# Mutating a minibinder against an ArsR family regulator

The target is an ArsR family transcriptional regulator from Serinicoccus hydrothermalis.

Target sequence: MMNRLGRAMADPTRSRILMTLLERPAYPAELARDLDLTRSNVSNHLACLRDCGIVVGEPEGRQTRYEITDAHLARALNALVETTLAVDEDAPCLDPACPVQGCCESAGEMR

Starting binder, 67 residues: SPGRLAFIRGQLEQTLARFPHLDPELERMAREVREAINAGDSRRAIERLEDFAEKLKEKVKAAKANN

A model of the two together, with the target as the first chain:
């Protein structure tokens, strides 16, 4: 089943591709293989990201190596990923003025 | 570009869905990202997103350290 993986992987397929590129440049074939995605699915997402200016493709022989183009954007995305990992089970309530216990969750939190 | 701005908006909103209750500082910073997007200012939107993301990271770490 995918309950726990589903929560950790609630991000769109494009976000999974981005997380890989945050670690290192990559080729479409590597992304498809490593993420268990079709080559055409990966290529479509990379084309979208490239057209949006998020990644750049550098031709290397028969393949194109992709990487994130903007260092500030990469730092922002890395911080968001680190934060998501830090709260992989539940997000803390960050509103100190919240009058209701457990307002940041269903019913199982700080009561 | 319009694509970059749409991407930044998506990342912000996806994050906000994970943290539905933010303190006023984080709410203000999220609003600043949206304002940069609405102004069509990609550079400012990226910088405001970085500020928001770093501050969110700080507050989450502080909240977990305090238990």
């Amino acid at each position: 089943m995918m309950n726990r993986l589903g929560r950790a992987m609630a991000d769109p397929t494009r976000s999974r591709i981005l997380m890989t590129l945050l670690e290192r440049p990559a080729y479409p074939a590597e992304l498809a293989r490593d993420l268990d995605l079709t080559r055409s699915n990966v290529s479509n997402h990379l084309a979208c990201l490239r057209d949006c200016g998020i990644v750049v493709g550098e031709p290397e022989g028969r393949q194109t190596r992709y990487e994130i183009t903007d260092a500030h954007l990469a730092r922002a995305l890395n911080a968001l990923v680190e934060t998501t990992l830090a709260v992989d089970e539940d997000a803390p309530c960050l509103d100190p003025a919240c009058p209701v216990q457990g307002c940041c969750e269903s019913a199982g939190e700080m009561r | 570009s319009p694509g970059r701005l749409a991407f930044i908006r998506g990342q912000l909103e996806q994050t906000l869905a994970r943290f539905p209750h933010l303190d006023p500082e984080l709410e203000r910073m999220a609003r600043e990202v949206r304002e940069a997007i609405n102004a069509g200012d990609s550079r400012r939107a990226i910088e405001r997103l970085e500020d928001f993301a770093e501050k969110l990271k700080e507050k989450v770490k502080a909240a977990k350290a305090n238990n």

All structures and binding effects described here are computed predictions, not laboratory measurements.

## 1. Phenylalanine in place of Leu49

The starting binder is the initial reference, against which this variant is judged. Its Leu49, in helix 3, rests against the target's Ala76. With phenylalanine here, predicted affinity stands above that of the reference.

The ring keeps Ala76 and also reaches the target's Leu73 and Leu80, probably covering this nonpolar helix face more fully. Elsewhere, binder Ile46 gains contact with target Asp70, while binder Thr15 eases away from Leu80. This variant becomes the reference.

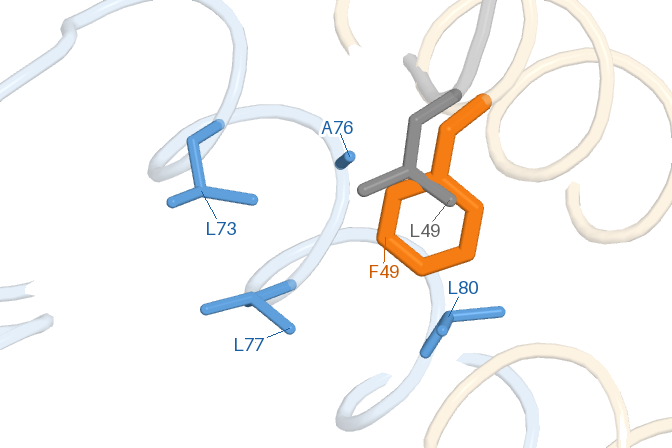
Phenylalanine (orange) in place of binder Leu49 (gray), with target Leu73, Ala76, Leu77 and Leu80 in blue. Each close-up shows one of several predicted models, with close polar atoms joined by dashes; the text follows the consensus of the predictions, so the two can differ.

## 2. Threonine in place of Glu50

Binder Glu50, in helix 3, lies against the target's His72 and Arg75, hydrogen bonding to the histidine and forming a salt bridge with the arginine. Under this mutation, the interface is predicted to become weaker.

Threonine hydrogen bonds to the His72 backbone and touches Arg75 and Ala76, while binder Glu54 takes up a salt bridge with Arg75. That rearrangement apparently does not make up for removing a long, acidic side chain from beside the arginine. Glu50 stays.

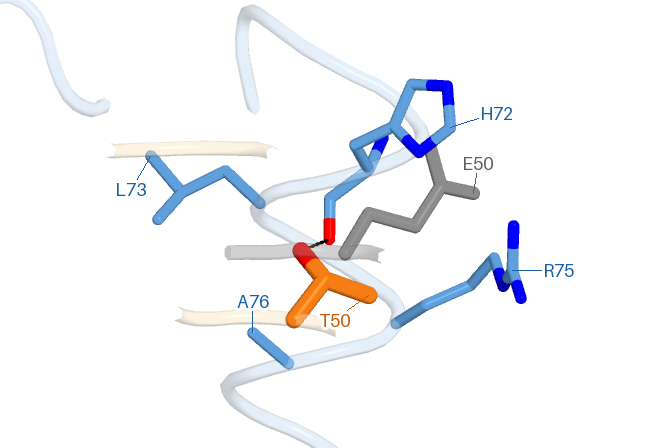
Threonine in place of binder Glu50, with target His72, Leu73, Arg75 and Ala76.

## 3. Glycine in place of Lys64

Near the end of helix 3, binder Lys64 touches the target's Ala86 and hydrogen bonds to its backbone. Predicted affinity for the target after the mutation is sharply reduced.

The variant cannot be placed reliably on the target, so its contacts are unknown. Glycine has no side chain to offer Ala86 and tends to loosen helices, and either effect could contribute. The reference keeps Lys64.

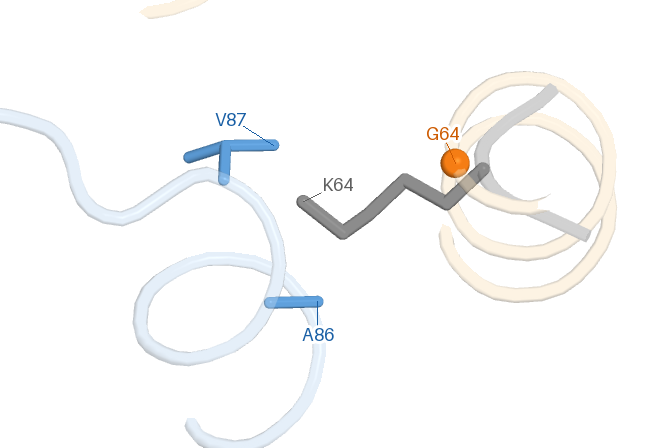
Glycine in place of binder Lys64, overlaid on the reference pose near target Ala86 and Val87.

## 4. Arginine in place of Ala53

Binder Ala53, in the middle of helix 3, sits against the target's Ala76 and Leu80. Compared with the reference, the binder carrying arginine shows a large loss of predicted affinity.

No trustworthy bound arrangement emerges. Alanine's methyl group suits a close approach between helices, whereas arginine would probably crowd this spot and bring a charge against nonpolar surface. The mutation is dropped.

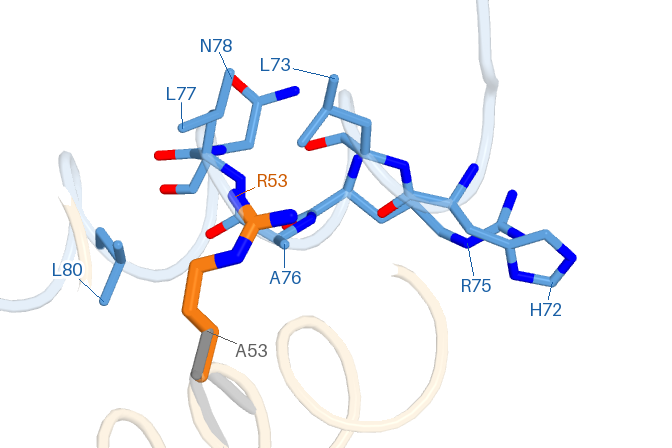
Arginine in place of binder Ala53, overlaid on the reference pose with target residues including Ala76, Leu77 and Leu80.

## 5. Glutamate in place of Phe49

The reference's Phe49 covers Leu73, Ala76 and Leu80 of the target. With glutamate here, computed affinity stands far below that of the reference.

The modelled complex is too uncertain to read contacts from. A likely cause is that the ring's nonpolar coverage is lost, and a carboxylate would have to shed water among side chains that cannot hydrogen bond to it. Phe49 is retained.

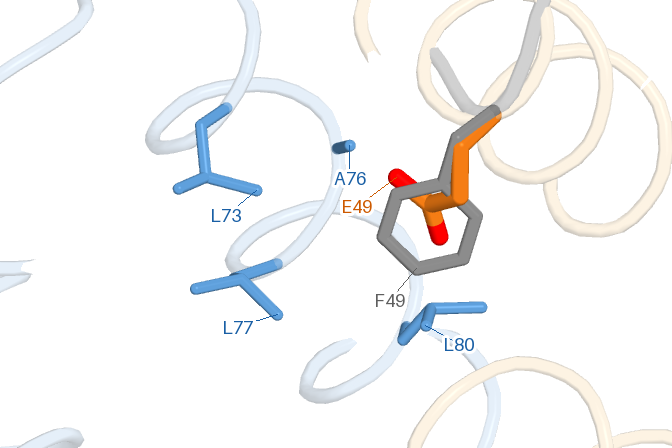
Glutamate in place of binder Phe49, overlaid on the reference pose with target Leu73, Ala76, Leu77 and Leu80.

## 6. Tyrosine in place of Phe7

Binder Phe7, in helix 1, nestles among the target's Met9, Leu18, Ile54 and Leu77. With tyrosine, the interface is expected to become much weaker.

The prediction gives no dependable binding position. Tyrosine adds only a hydroxyl, which suggests that this hydrophobic pocket lacks either the room or a hydrogen bonding partner for it. The reference is unchanged.

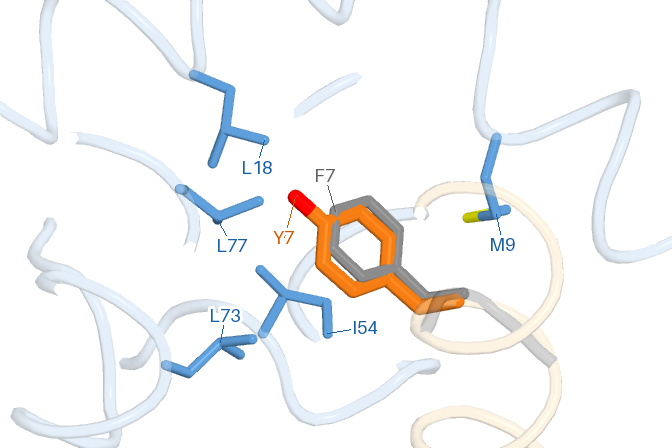
Tyrosine in place of binder Phe7, overlaid on the reference pose with target Met9, Leu18, Ile54, Leu73 and Leu77.

## 7. Glutamine in place of Ala53

This variant returns to binder Ala53 and its contact with target Ala76 and Leu80, now with an uncharged side chain. Modelled affinity after the mutation is greatly reduced.

As with arginine, the binder's placement is uncertain. Positive charge therefore seems insufficient to explain the earlier result. Both side chains are long and polar, and these variants cannot separate size from polarity. Alanine remains.

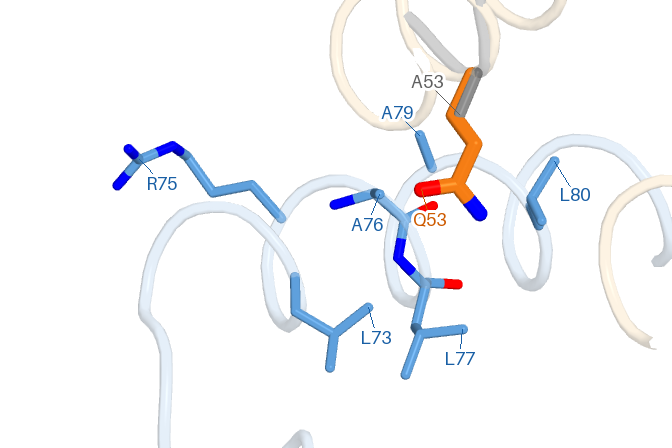
Glutamine in place of binder Ala53, overlaid on the reference pose with target residues including Ala76, Ala79 and Leu80.

## 8. Valine in place of Phe7

Here a smaller nonpolar side chain replaces the binder ring that contacts target Met9, Leu18, Ile54 and Leu77. Relative to the reference, the valine variant shows a steep loss of predicted affinity.

No credible complex is obtained. Valine is probably too short to fill the pocket, and it is also less favorable in a helix. Together with tyrosine, this suggests that the site selects for both shape and nonpolar character. Phe7 stays.

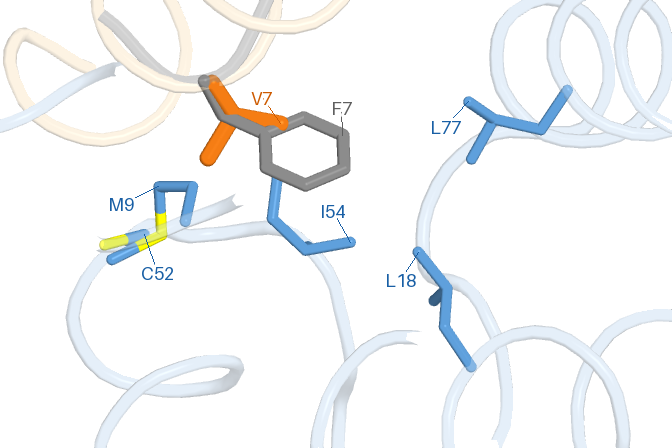
Valine in place of binder Phe7, overlaid on the reference pose with target Met9, Leu18, Cys52, Ile54 and Leu77.

## 9. Tyrosine in place of Thr15

In the reference, Thr15 of binder helix 1 only grazes the target's Leu80. With tyrosine, expected affinity stands well below that of the reference.

The binding geometry is left unresolved. A light contact need not mean spare room: the bulky ring may collide with the target helix or disturb the binder's own packing. The mutation is not kept.

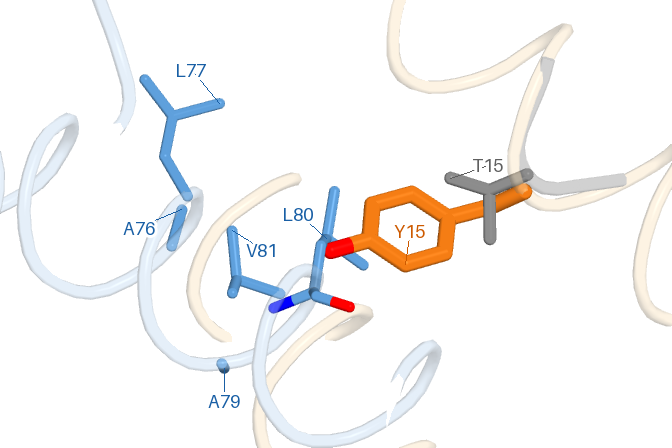
Tyrosine in place of binder Thr15, overlaid on the reference pose with target residues including Leu77, Leu80 and Val81.

## 10. Histidine in place of Arg18

Binder Arg18, at the end of helix 1, makes marginal contact with the target's Thr84. Under this mutation, the interface is predicted to become neither appreciably stronger nor weaker.

Histidine instead brushes the target's Asp90 and Ala91. Neither side chain engages firmly, so this position probably contributes little in either form. The reference keeps Arg18.

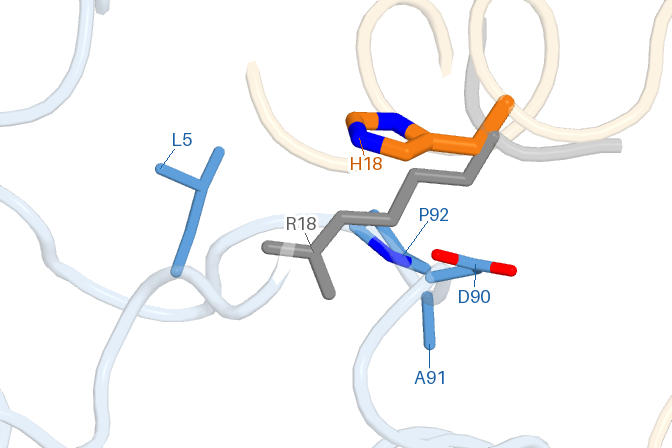
Histidine in place of binder Arg18, with the earlier binder overlaid on the new pose near target Leu5, Asp90, Ala91 and Pro92.

## 11. Leucine in place of Arg4

The binder's Arg4, early in helix 1, makes a backbone-to-backbone hydrogen bond with target Cys52. It also hydrogen bonds to the target's Thr69 and to the backbone of Gly53. Predicted affinity for the target after the mutation is improved.

Leucine preserves the Cys52 bond, which needs no particular side chain, and gives up the others. Binder Ser1 gains a hydrogen bond to the Cys52 backbone. The contacts do not fully explain the gain, though the start of the helix may settle better without a flexible, charged side chain. This variant, carrying Leu4 and Phe49, becomes the reference.

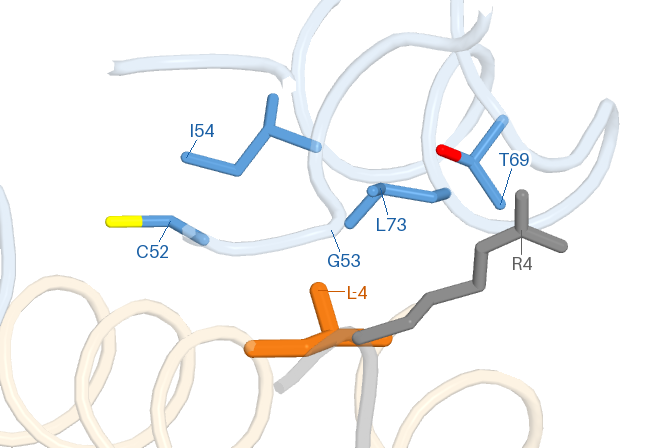
Leucine in place of binder Arg4, with target Cys52, Gly53, Ile54, Thr69 and Leu73.

## 12. Lysine in place of Ala65

Binder Ala65, at the end of helix 3, has no persistent contact with the target. Against the reference, the binder carrying lysine shows essentially no change in computed affinity.

Lysine finds no lasting partner either, and presumably stays in solvent, where its charge is easily accommodated. The mutation is not carried forward.

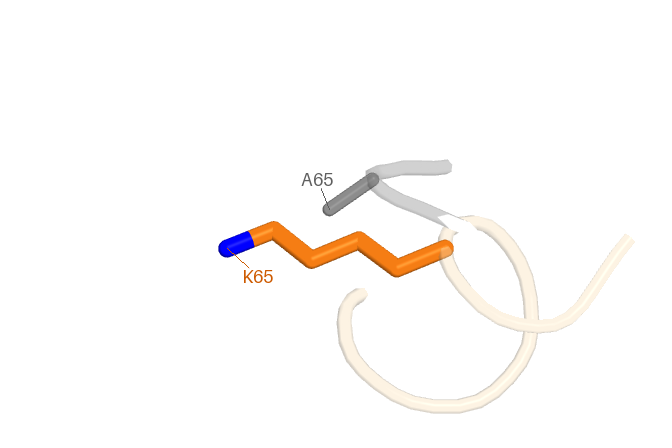
Lysine in place of binder Ala65, with no target residue close enough to be drawn.

## 13. Leucine in place of Lys64

In the current reference, binder Lys64 leans on the target's Ala86. With leucine here, predicted affinity stands about level with that of the reference.

Leucine touches Ala86 and Pro92 of the target, and binder Val60 picks up target Leu94, without a clear net benefit. Given the glycine result, this position seems to need a side chain that supports the helix or covers Ala86, while the charge is dispensable. Lys64 stays.

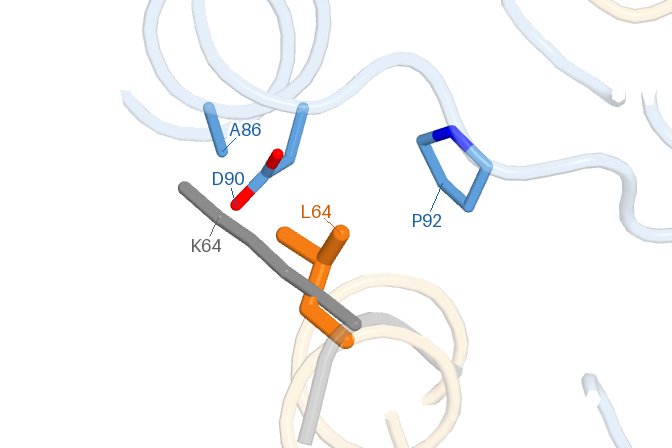
Leucine in place of binder Lys64, with the earlier binder overlaid on the new pose near target Ala86, Asp90 and Pro92.

## 14. Tyrosine in place of Phe49

This mutation adds a hydroxyl to the binder ring lying across target Leu73, Ala76 and Leu80. The modelled interface becomes weaker.

Tyrosine touches the same residues, but binder Ser1 loses its hydrogen bond to target Cys52, and binder Lys61 loses a salt bridge with target Glu82. The hydroxyl may be poorly accommodated and nudge the binder. Across leucine, phenylalanine, glutamate and tyrosine, the site appears to prefer a large, wholly nonpolar group. Phe49 is retained.

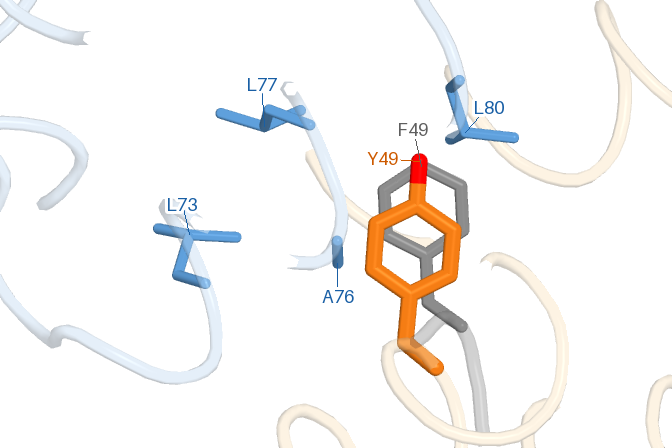
Tyrosine in place of binder Phe49, with target Leu73, Ala76, Leu77 and Leu80.

## 15. Valine in place of Leu56

Binder Leu56, in helix 3, contacts the target's Thr83. Expected affinity for the target after the mutation is reduced.

The binder shifts, and valine meets target Leu80 instead. Binder Arg18 and Phe19 gain contact with target Leu85, but Phe19 leaves Thr83 and Val87, and binder Lys57 no longer lies against Glu82. Leucine's extra reach probably helps hold this end of the interface in register. The reference keeps Leu56.

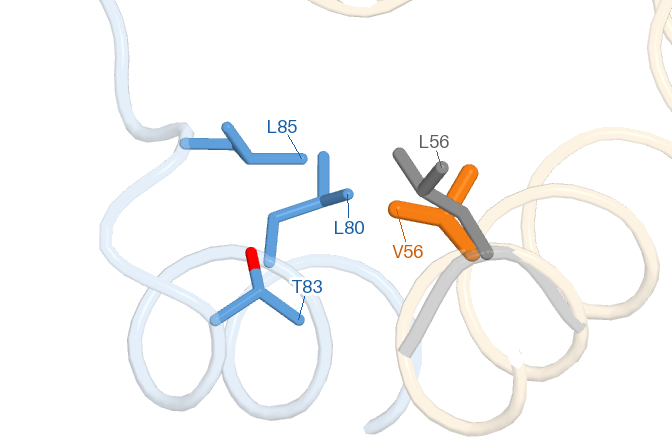
Valine in place of binder Leu56, with the earlier binder overlaid on the new pose near target Leu80, Thr83 and Leu85.

## 16. Asparagine in place of Lys57

Binder Lys57, in helix 3, lies along the target's Ala79 and Glu82 and forms a salt bridge with the glutamate. In comparison to the reference, the asparagine variant shows no clear change in predicted affinity.

Asparagine hydrogen bonds to Glu82 and Thr83, which plausibly compensates for the lost charge pair and nonpolar contact. Lys57 stays.

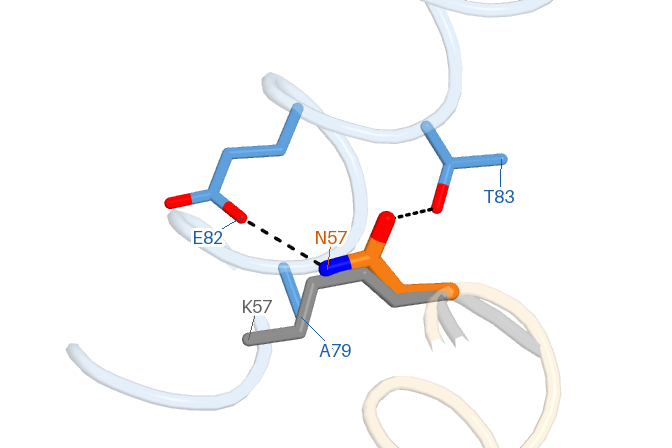
Asparagine in place of binder Lys57, with target Ala79, Glu82 and Thr83.

## The resulting design and what the target favors

The best design overall is variant 11, with leucine in place of Arg4 and phenylalanine in place of Leu49. Its interface is modelled with confidence, and it is predicted to bind better than the starting binder.

Final sequence: SPGLLAFIRGQLEQTLARFPHLDPELERMAREVREAINAGDSRRAIERFEDFAEKLKEKVKAAKANN

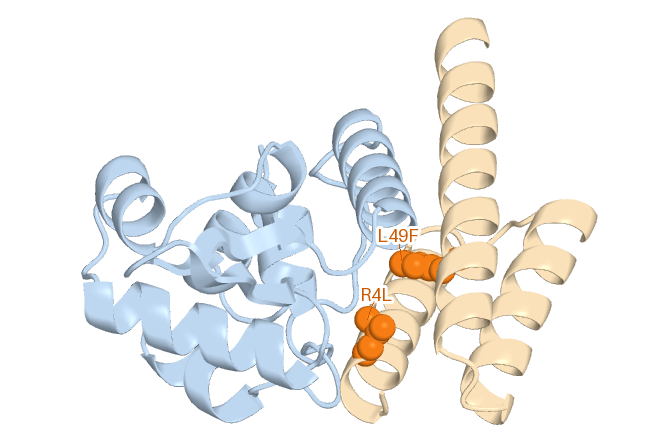
The whole final complex, with the target in pale blue, the binder in pale orange, and the side chains of binder Leu4 and Phe49 as orange spheres.

The predictions favor a closely fitted hydrophobic center. Binder position 7 does best with phenylalanine in the pocket around target Met9, Leu18, Ile54 and Leu77, as does position 49 across Leu73, Ala76 and Leu80. Alanine suits position 53, and leucine gives position 56 the reach to meet Thr83.

Around that center, the predictions favor glutamate at binder position 50, beside target His72 and Arg75. Position 57 accepts lysine or asparagine as a polar partner for Glu82, and position 64 accepts lysine or leucine against Ala86. Leucine is preferred to arginine at position 4, where the backbone bonds to Cys52. Positions 18 and 65 tolerate the mutations tried.

The changes to avoid, by these predictions, are smaller or more polar side chains at binder positions 7 and 49, even a single added hydroxyl, and long polar ones at 53. Tyrosine at 15, threonine at 50, valine at 56 and glycine at 64 are also disfavored.